The target was an acyl-CoA thioesterase from Acetobacteraceae.

Target sequence: MRSAITESDRARFLVEGDWSQARHHRIRWSECDMHAHVNHTAYLVLFEDLRVAWWLRCGGGFGPGEPGPAVIHFDVRYLKAAGFDDEVLLTQRTPSFRRSSFVHEYAMWRRGDGLVCSARAVCVLVRSRSGEKTAIPPEVRRALLEVDGATDESGG

Starting binder: GSSFYLKFTLTEYFNVGGKEEVRTFEFLMPPMSAFDDFADYRKAQREFYKEFRKASKEIQKEFS

In silico complex, binder last:
């Protein structure tokens, strides 16, 4: 895995483990409910931004005729309520993949407090018109192995 | 032929008074590749998140 976590960010956000993507974010008013707590949907949107950036970085495309990821399963754990103007680090890693699918793990770390939210997504690659599952393209597979350090679980 | 939409299962876990609470949602979502450009994909995703926010807001009220 190519780590995206700097020593400074690890110390400031109390990051545990290693992650191949990290993004600083300050919680906006538009991301909160009337009690100034982050909406559950806002966490999913922030994690989606990491997923899209990851897909494009891997050489993935967007448009007709391109296979693209579709989330089929998403688990999210709300451990502590993040709030307006919180300084957070958003992290993503890819622990594993199969012929047509991959797993993403996401986390949100609050400055001085550590982990406030974690999530896991199972994504499948599908063709645009049919919804047919398709194999991970060679360039994406290469990035999964070389950048993400993901485990190939395609079987035997 | 084939379905244009895929089932998307979302499971939320909260800690309320030391107990883990779990909620599961199911949605139908078109894949990213179903759209001609990123703007159209963003529109479809906003509709999904709007629906989820409505359902999730009810849960947050219950446990806040």
């Amino acid at each position: 895995m190519r780590s995206a976590i700097t020593e400074s960010d690890r110390a400031r956000f109390l990051v545990e483990g290693d992650w191949s993507q990290a993004r600083h974010h300050r919680i906006r008013w538009s991301e909160c409910d009337m009690h100034a707590h982050v909406n559950h949907t806002a966490y999913l949107v922030l994690f989606e931004d990491l997923r899209v950036a990851w897909w494009l970085r891997c050489g993935g495309g967007f448009g007709p005729g391109e296979p693209g990821p579709a989330v089929i399963h998403f688990d999210v754990r709300y451990l502590k309520a993040a709030g307006f103007d919180d300084e957070v680090l958003l992290t993503q890693r890819t622990p594993s993949f199969r012929r047509s699918s991959f797993v993403h793990e996401y986390a949100m770390w609050r400055r001085g407090d550590g982990l406030v939210c974690s999530a896991r997504a199972v994504c499948v690659l599908v063709r645009s018109r049919s919804g047919e599952k398709t194999a991970i393209p060679p360039e994406v597979r290469r990035a999964l192995l070389e950048v993400d350090g993901a485990t190939d679980e395609s079987g035997g | 032929g084939s379905s244009f939409y895929l089932k998307f299962t979302l499971t939320e876990y909260f800690n309320v008074g030391g107990k883990e609470e779990v909620r599961t949602f199911e949605f139908l979502m078109p894949p990213m590749s179903a759209f001609d450009d990123f703007a159209d994909y963003r529109k479809a995703q906003r509709e999904f998140y709007k629906e989820f926010r409505k359902a999730s807001k009810e849960i947050q009220k219950e446990f806040s």

All structures and binding outcomes here were computed, not measured.

## Candidate 1

The first edits were Lys7Arg and Tyr49Ser. In the binder's first strand, Lys7 grazed target Val71 and Ile72; on its helix, Tyr49 lay against target Leu44, Val45 and Glu48, hydrogen-bonding to the last. With both edits in place, predicted engagement was worse than for the starting design, which remained the incumbent. No reliable pose emerged, perhaps because serine left the target's hydrophobic patch uncovered.

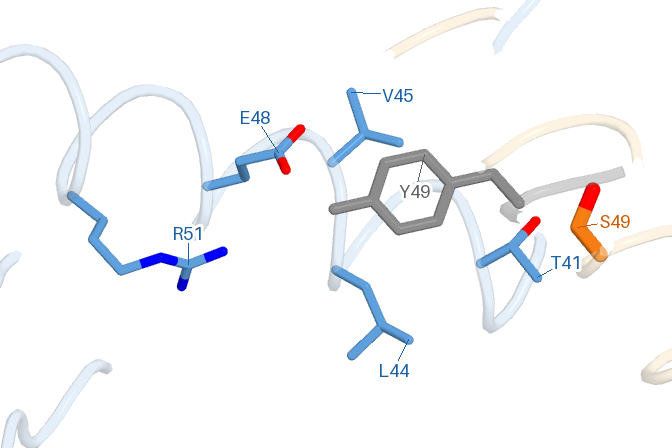
Tyr49Ser near target Leu44, Val45 and Glu48, with the old side chain gray, the new one orange and target residues blue. Each close-up shows one of several predicted models, with close polar atoms joined by dashes; the text goes by what most predictions agree on, which may be fewer bonds.

## Candidate 2

Phe4Ile, Thr9Trp and Tyr41Glu came together. Loop residue Phe4 brushed target Ser128 and Arg129, Thr9 paired its backbone with target Ile72 and Phe74, and helical Tyr41 hydrogen-bonded to target Glu48. For this variant, predicted affinity fell. The pose was uncertain, though repulsion between the new glutamate and target Glu48 may have contributed.

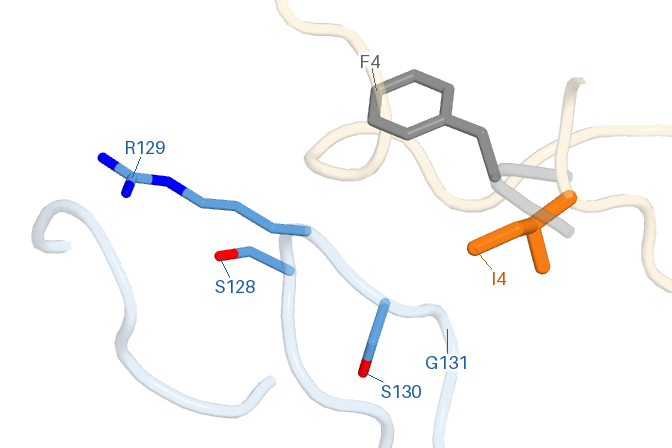
Phe4Ile beside target Ser128 through Gly131.

## Candidate 3

Thr11Tyr altered a strand residue backbone-bonded to target Phe74 and Val76, while Tyr41Phe removed the hydroxyl that met target Glu48. The pair seemed to do nothing for predicted binding. In a shifted pose, Tyr11 kept the backbone bonds and leaned on target His73 and Asp75, and Phe41 met target Ala70. Main-chain pairing apparently tolerated the bigger side chain.

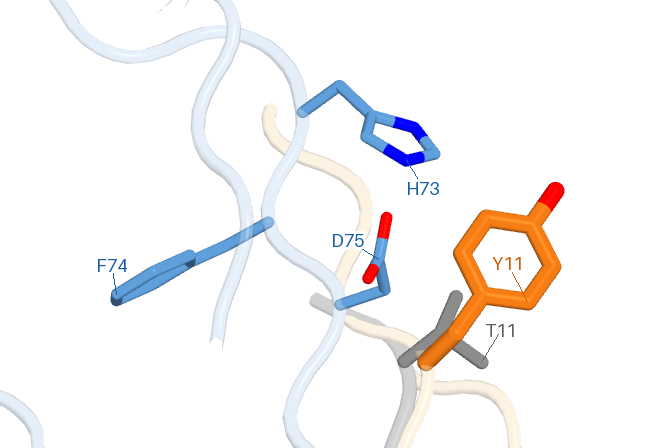
Thr11Tyr with target His73, Phe74 and Asp75.

## Candidate 4

Tyr13Gln and Phe52Leu each removed a ring. Strand residue Tyr13 rested on target Asp75 and Arg77, and helical Phe52 covered target His40, Thr41 and Leu44. When these went into the binder, computed affinity dropped. The variant could not be placed reliably; losing broad aromatic surfaces was a plausible cause.

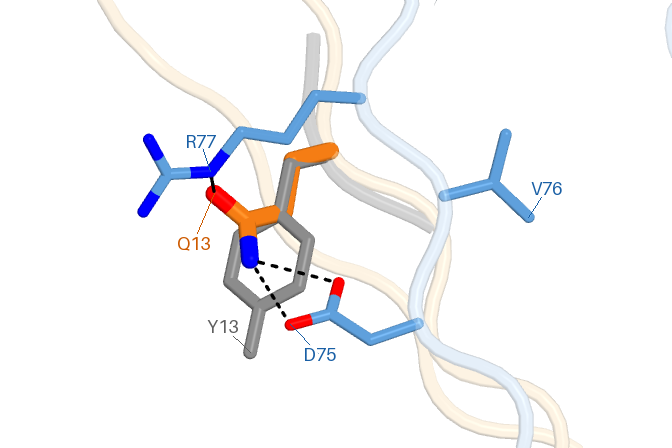
Tyr13Gln with target Asp75, Val76 and Arg77.

## Candidate 5

Met32His changed a loop residue touching target Phe62 and Pro69, and Ser56Met a helical one just reaching target His40. When both were introduced, the modelled complex was about as tight as the incumbent's. His32 contacted target Phe62 and Gly68, and Met56 settled against target His40. Lost contacts, including binder Arg42's salt bridge to target Asp49, may have offset any gain.

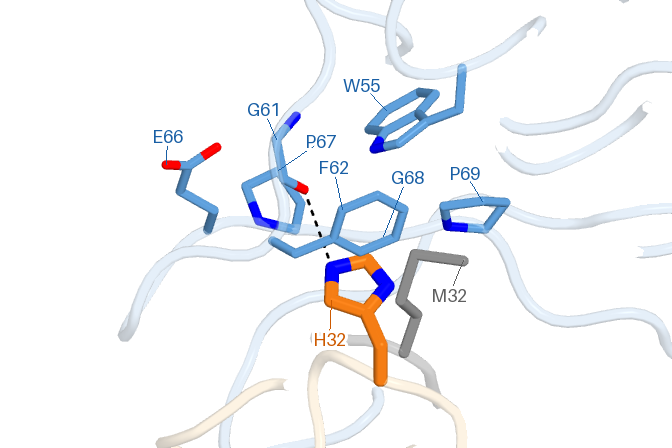
Met32His among target Phe62, Gly68 and Pro69.

## Candidate 6

Phe14Leu replaced a strand ring lying against target His40 and Tyr78, and Asp36Ser a loop residue skimming target Gly63 and Pro64. With these in place, the target was predicted to be engaged about as well as before. Leu14 retained target Tyr78 and Ser36 grazed target Phe62, suggesting that a smaller hydrophobe could serve at position 14.

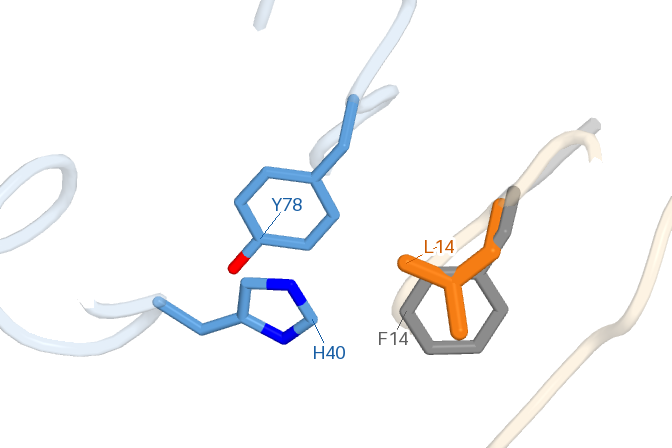
Phe14Leu with target His40 and Tyr78.

## Candidate 7

Asp37Ala and Phe38Tyr sat at the start of the binder's helix, where Asp37 brushed target Phe62 and Phe38 pressed against target Val52 and Phe62. For this variant, expected affinity stayed level. The pose moved, and Tyr38 contacted target Phe62, Gly68 and Pro69, hydrogen-bonding to the proline's backbone. Binder Glu12 lost its hydrogen bond to target Tyr78, so contacts seemed merely to have been traded.

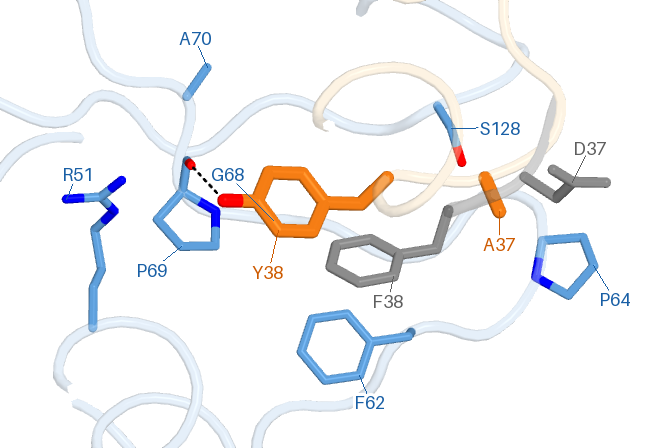
Phe38Tyr and Asp37Ala near target Phe62, Gly68 and Pro69, with the old binder overlaid on the new pose.

## Candidate 8

Phe38Tyr returned with Ser33Ala, whose old loop serine touched target Pro67 and Ser128. This combination seemed to help predicted binding, and it became the incumbent. The Ala33 backbone hydrogen-bonded to target Ser128, Tyr38 kept target Val52 and Phe62, and binder Asp36 gained target Pro64. Since Phe38Tyr had brought no gain alongside Asp37Ala, a better-seated loop was a reasonable explanation, though neither edit was tested alone.

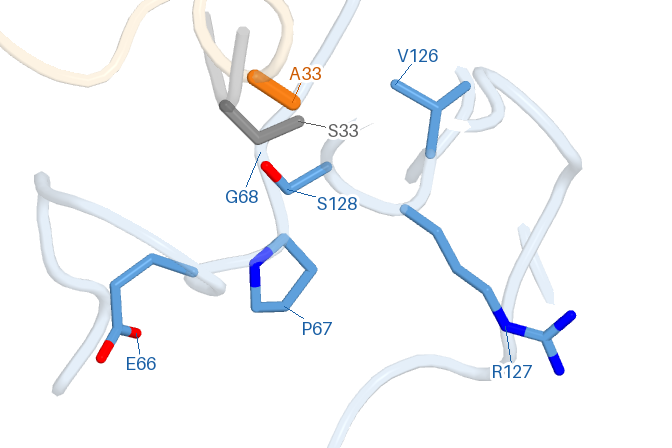
Ser33Ala near target Pro67 and Ser128.

## Candidate 9

Phe4Tyr, Glu20Ala and Tyr38Met were made on the new incumbent. There Phe4 lay along target Arg129 through Gly131, Glu20 in the second strand formed a salt bridge with target Arg77, and Tyr38 covered target Val52 and Phe62. When all three went in, predicted affinity fell sharply. No dependable pose remained, possibly because three separate contact sites were disturbed at once.

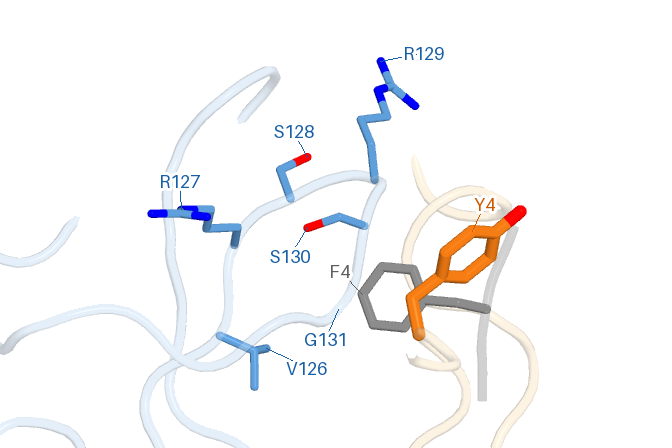
Phe4Tyr beside target Val126 through Gly131, with the variant overlaid on the earlier pose.

## Candidate 10

Phe4Lys removed the ring from the target's Arg129 loop, while Phe35Leu changed a binder loop residue with no consistent partner. When they were introduced, the complex was predicted to be about as tight. Lys4 made no lasting contact, but Leu35 formed a main-chain hydrogen bond with target Arg129, which may have compensated.

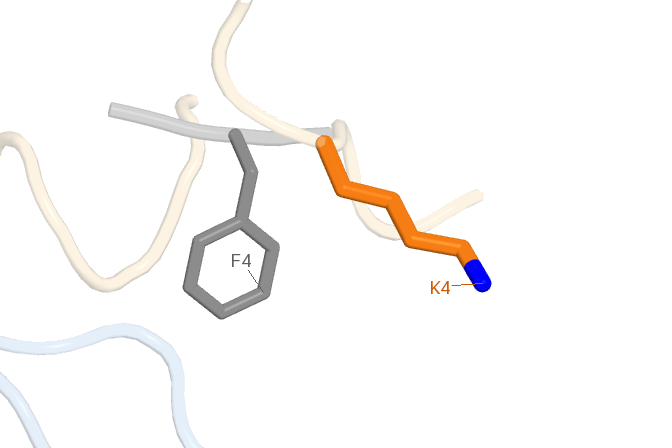
Phe4Lys, with the old binder overlaid on the new pose and no target residue near enough to draw.

## Candidate 11

Phe4Trp, Glu20Ser and Asp36Glu altered the contacts with the target's Arg129 loop, Arg77 and Pro64, respectively. With these in place, modelled engagement was poorer than the incumbent's. The binder shifted, and Glu36 bonded to target Ser128 and Arg129, but Trp4 and Ser20 found no stable partners. The new bonds apparently could not cover the losses.

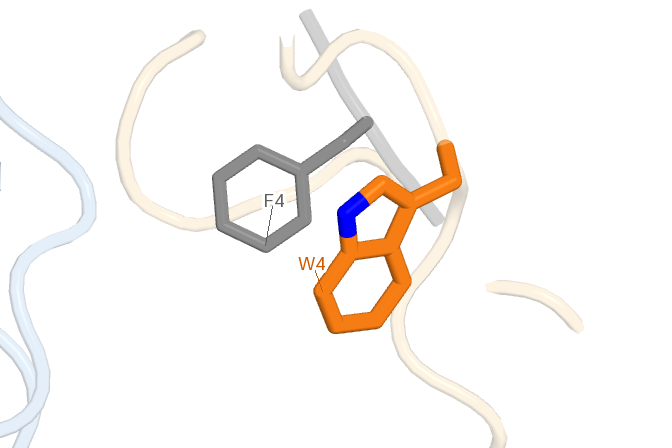
Phe4Trp, with the old binder superposed on the new pose and no target residue within drawing range.

## Candidate 12

Glu20Lys reversed the charge facing target Arg77, and Gln45Leu replaced a helical residue hydrogen-bonded to target Glu48. For this variant, computed affinity declined. In a shifted pose, Lys20 was disengaged and Leu45 only skimmed target Glu48 and Arg51. Probably neither suited its charged neighbor: lysine repels arginine, and leucine's side chain cannot hydrogen-bond.

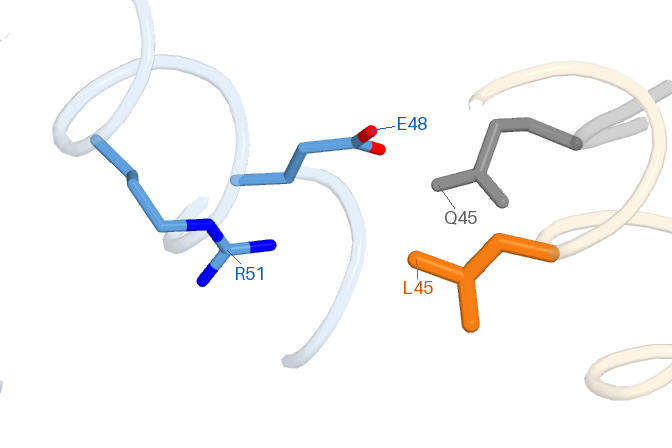
Gln45Leu with target Glu48 and Arg51.

## Candidate 13

Leu10Pro and Gln60Asp accompanied another Glu20Lys. Strand residue Leu10 nestled against target Leu44 and Phe74, while helical Gln60 hydrogen-bonded to the backbone of target Val38 and His40. The set seemed to hurt predicted binding badly, leaving no trustworthy pose. Proline lacks a backbone NH and fits strands poorly, making it a suspect, although both charge changes could also have mattered.

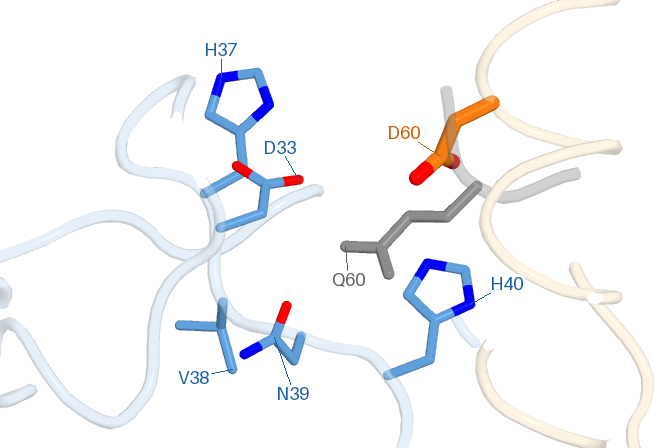
Gln60Asp near target Asp33, Val38 and His40.

## Candidate 14

Phe4Ser and Tyr38Asp removed the rings facing the target's Arg129 loop and its Val52 and Phe62 patch. When they went into the binder, expected affinity fell. Ser4 only brushed the loop, Asp38 held no contact, and binder Tyr41 lost its hydrogen bond to target Glu48. A carboxylate was probably a poor match for the hydrophobic patch.

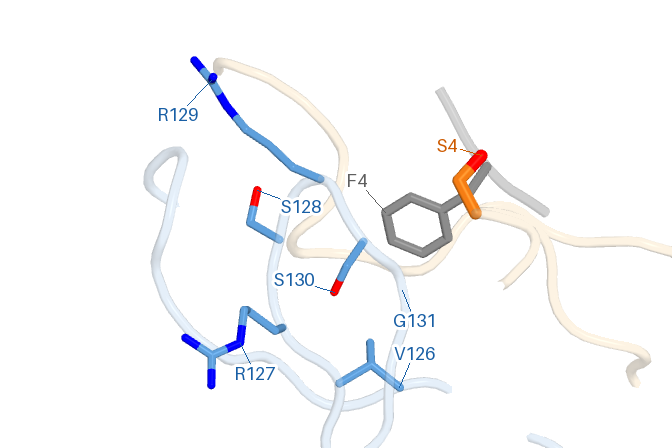
Phe4Ser beside target Val126 through Gly131.

## Candidate 15

Lys7Asp and Thr9Val lay in the first strand, where Lys7 grazed target Val71 and Ile72 and Thr9 was backbone-paired with target Ile72 and Phe74. When both were introduced, the predicted complex was weaker. Yet those contacts persisted, and Val9 added packing against target His73. The contacts did not explain this result.

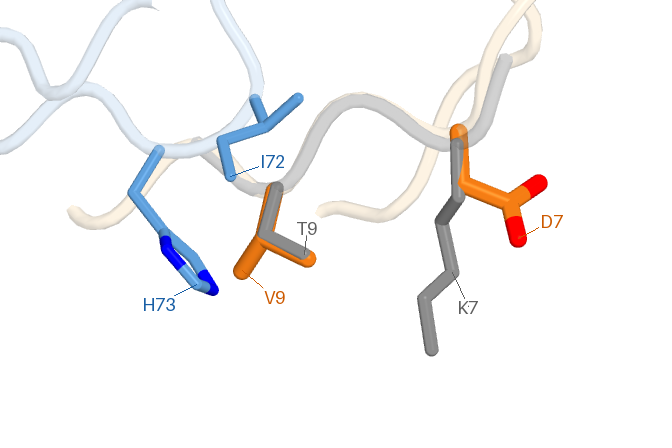
Thr9Val and Lys7Asp with target Ile72 and His73.

## Candidate 16

Glu20Gln, Tyr49Trp and Gln60Thr changed, respectively, the partners of target Arg77, of target Leu44 and Val45, and of target Val38 and His40. With all three in place, predicted engagement roughly matched the incumbent's. Gln20 just reached target Arg77, Trp49 covered target Thr41 and Leu44, and Thr60 lost contact. The salt bridge thus seemed dispensable here, and tryptophan a workable cover for the target's helix.

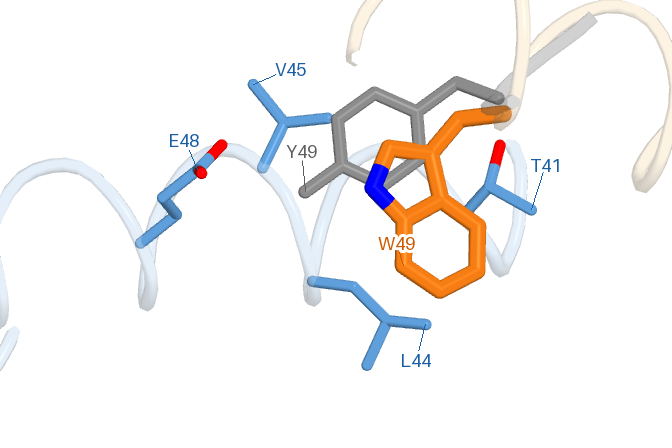
Tyr49Trp with target Thr41, Leu44, Val45 and Glu48.

## Candidate 17

Phe4Asn replaced the ring along target Arg129 through Gly131, and Tyr38Phe restored the original residue facing target Val52 and Phe62. For this variant, modelled affinity dropped. Phe38 kept both partners, but Asn4 held only target Arg129, and binder Asp36 left target Pro64. Either reduced loop coverage or the missing hydroxyl could have been responsible.

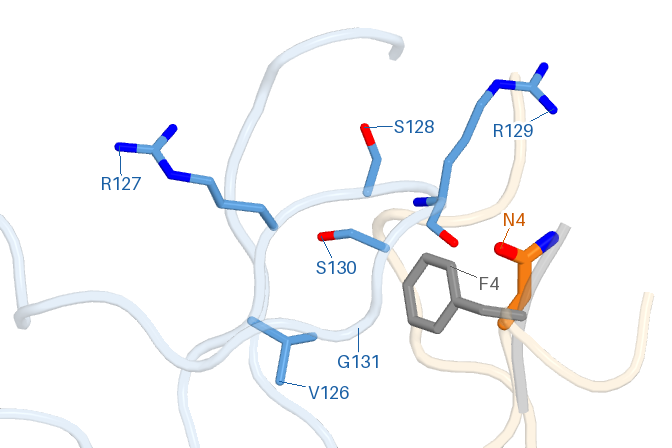
Phe4Asn beside target Val126 through Gly131.

## Candidate 18

Glu12Ala in the strand came with Arg42Lys and Gln45Arg in the helix. Glu12 hydrogen-bonded to target His40 and Tyr78, Arg42 formed a salt bridge with target Asp49, and Gln45 hydrogen-bonded to target Glu48. The trio seemed to help predicted binding greatly, and it became the incumbent.

Arg45 lay against target Val45 and formed a salt bridge with target Glu48, whereas Lys42 had no consistent partner and Ala12 only grazed target Val76 and Tyr78. Binder Phe14 gained target His40, and binder Asn15 and Ser3 hydrogen-bonded to the backbones of target Tyr78 and Ser128, respectively. Arginine plausibly suited the acidic site, while the small alanine may have let the strand pairing extend, but the contributions could not be separated.

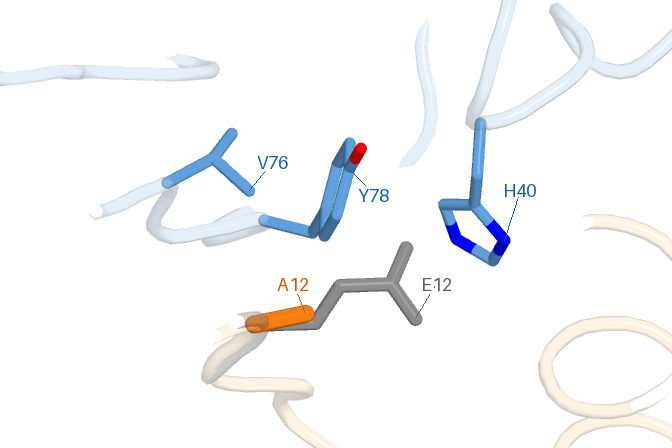
Glu12Ala with target His40, Val76 and Tyr78.

## The resulting design

Candidate 18 was the best overall, carrying Glu12Ala, Ser33Ala, Phe38Tyr, Arg42Lys and Gln45Arg. Its interface was confidently modelled, and its predicted binding was far better than the starting design's.

Final binder: GSSFYLKFTLTAYFNVGGKEEVRTFEFLMPPMAAFDDYADYKKARREFYKEFRKASKEIQKEFS

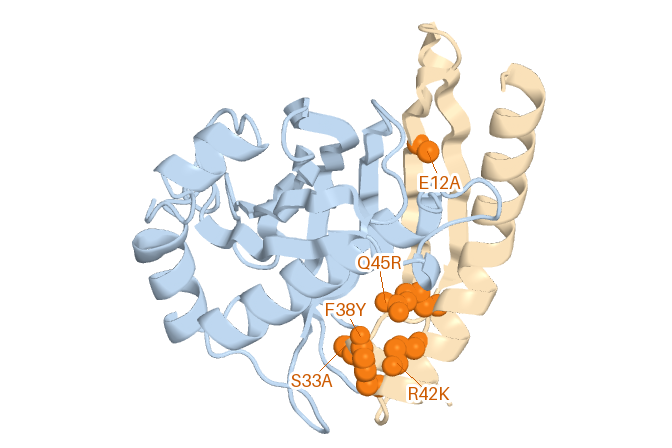
The final complex, with the target pale blue, the binder pale orange and side chains that differ from the start as orange spheres.

## What the predictions favored

The predictions favored a binder strand paired with target Ile72 through Tyr78, using the backbones of binder positions 9, 11, 13 and 15. Binder Phe8, Leu10, Tyr13 and Phe14 supplied hydrophobic and aromatic packing alongside. On the helix, large rings at 49 and 52 covered the target surface around Thr41 and Leu44, while Tyr41 and Arg45 met target Glu48. The largest gain combined that arginine with alanine at 12 and lysine at 42.

At the edges, the favored design kept Phe4 on the target's Arg129 loop and Glu20 opposite target Arg77, although lysine at 4 and glutamine at 20 were each tolerated in one combination. Ala33 and Tyr38 helped as a pair, though neither remained among the final design's main contacts.

The predictions disfavored proline in the pairing strand, like charges facing target Arg77 or Glu48, and small or polar replacements for the rings at binder positions 13, 38 and 49. Every candidate carried several edits, so these preferences were inferred from combinations.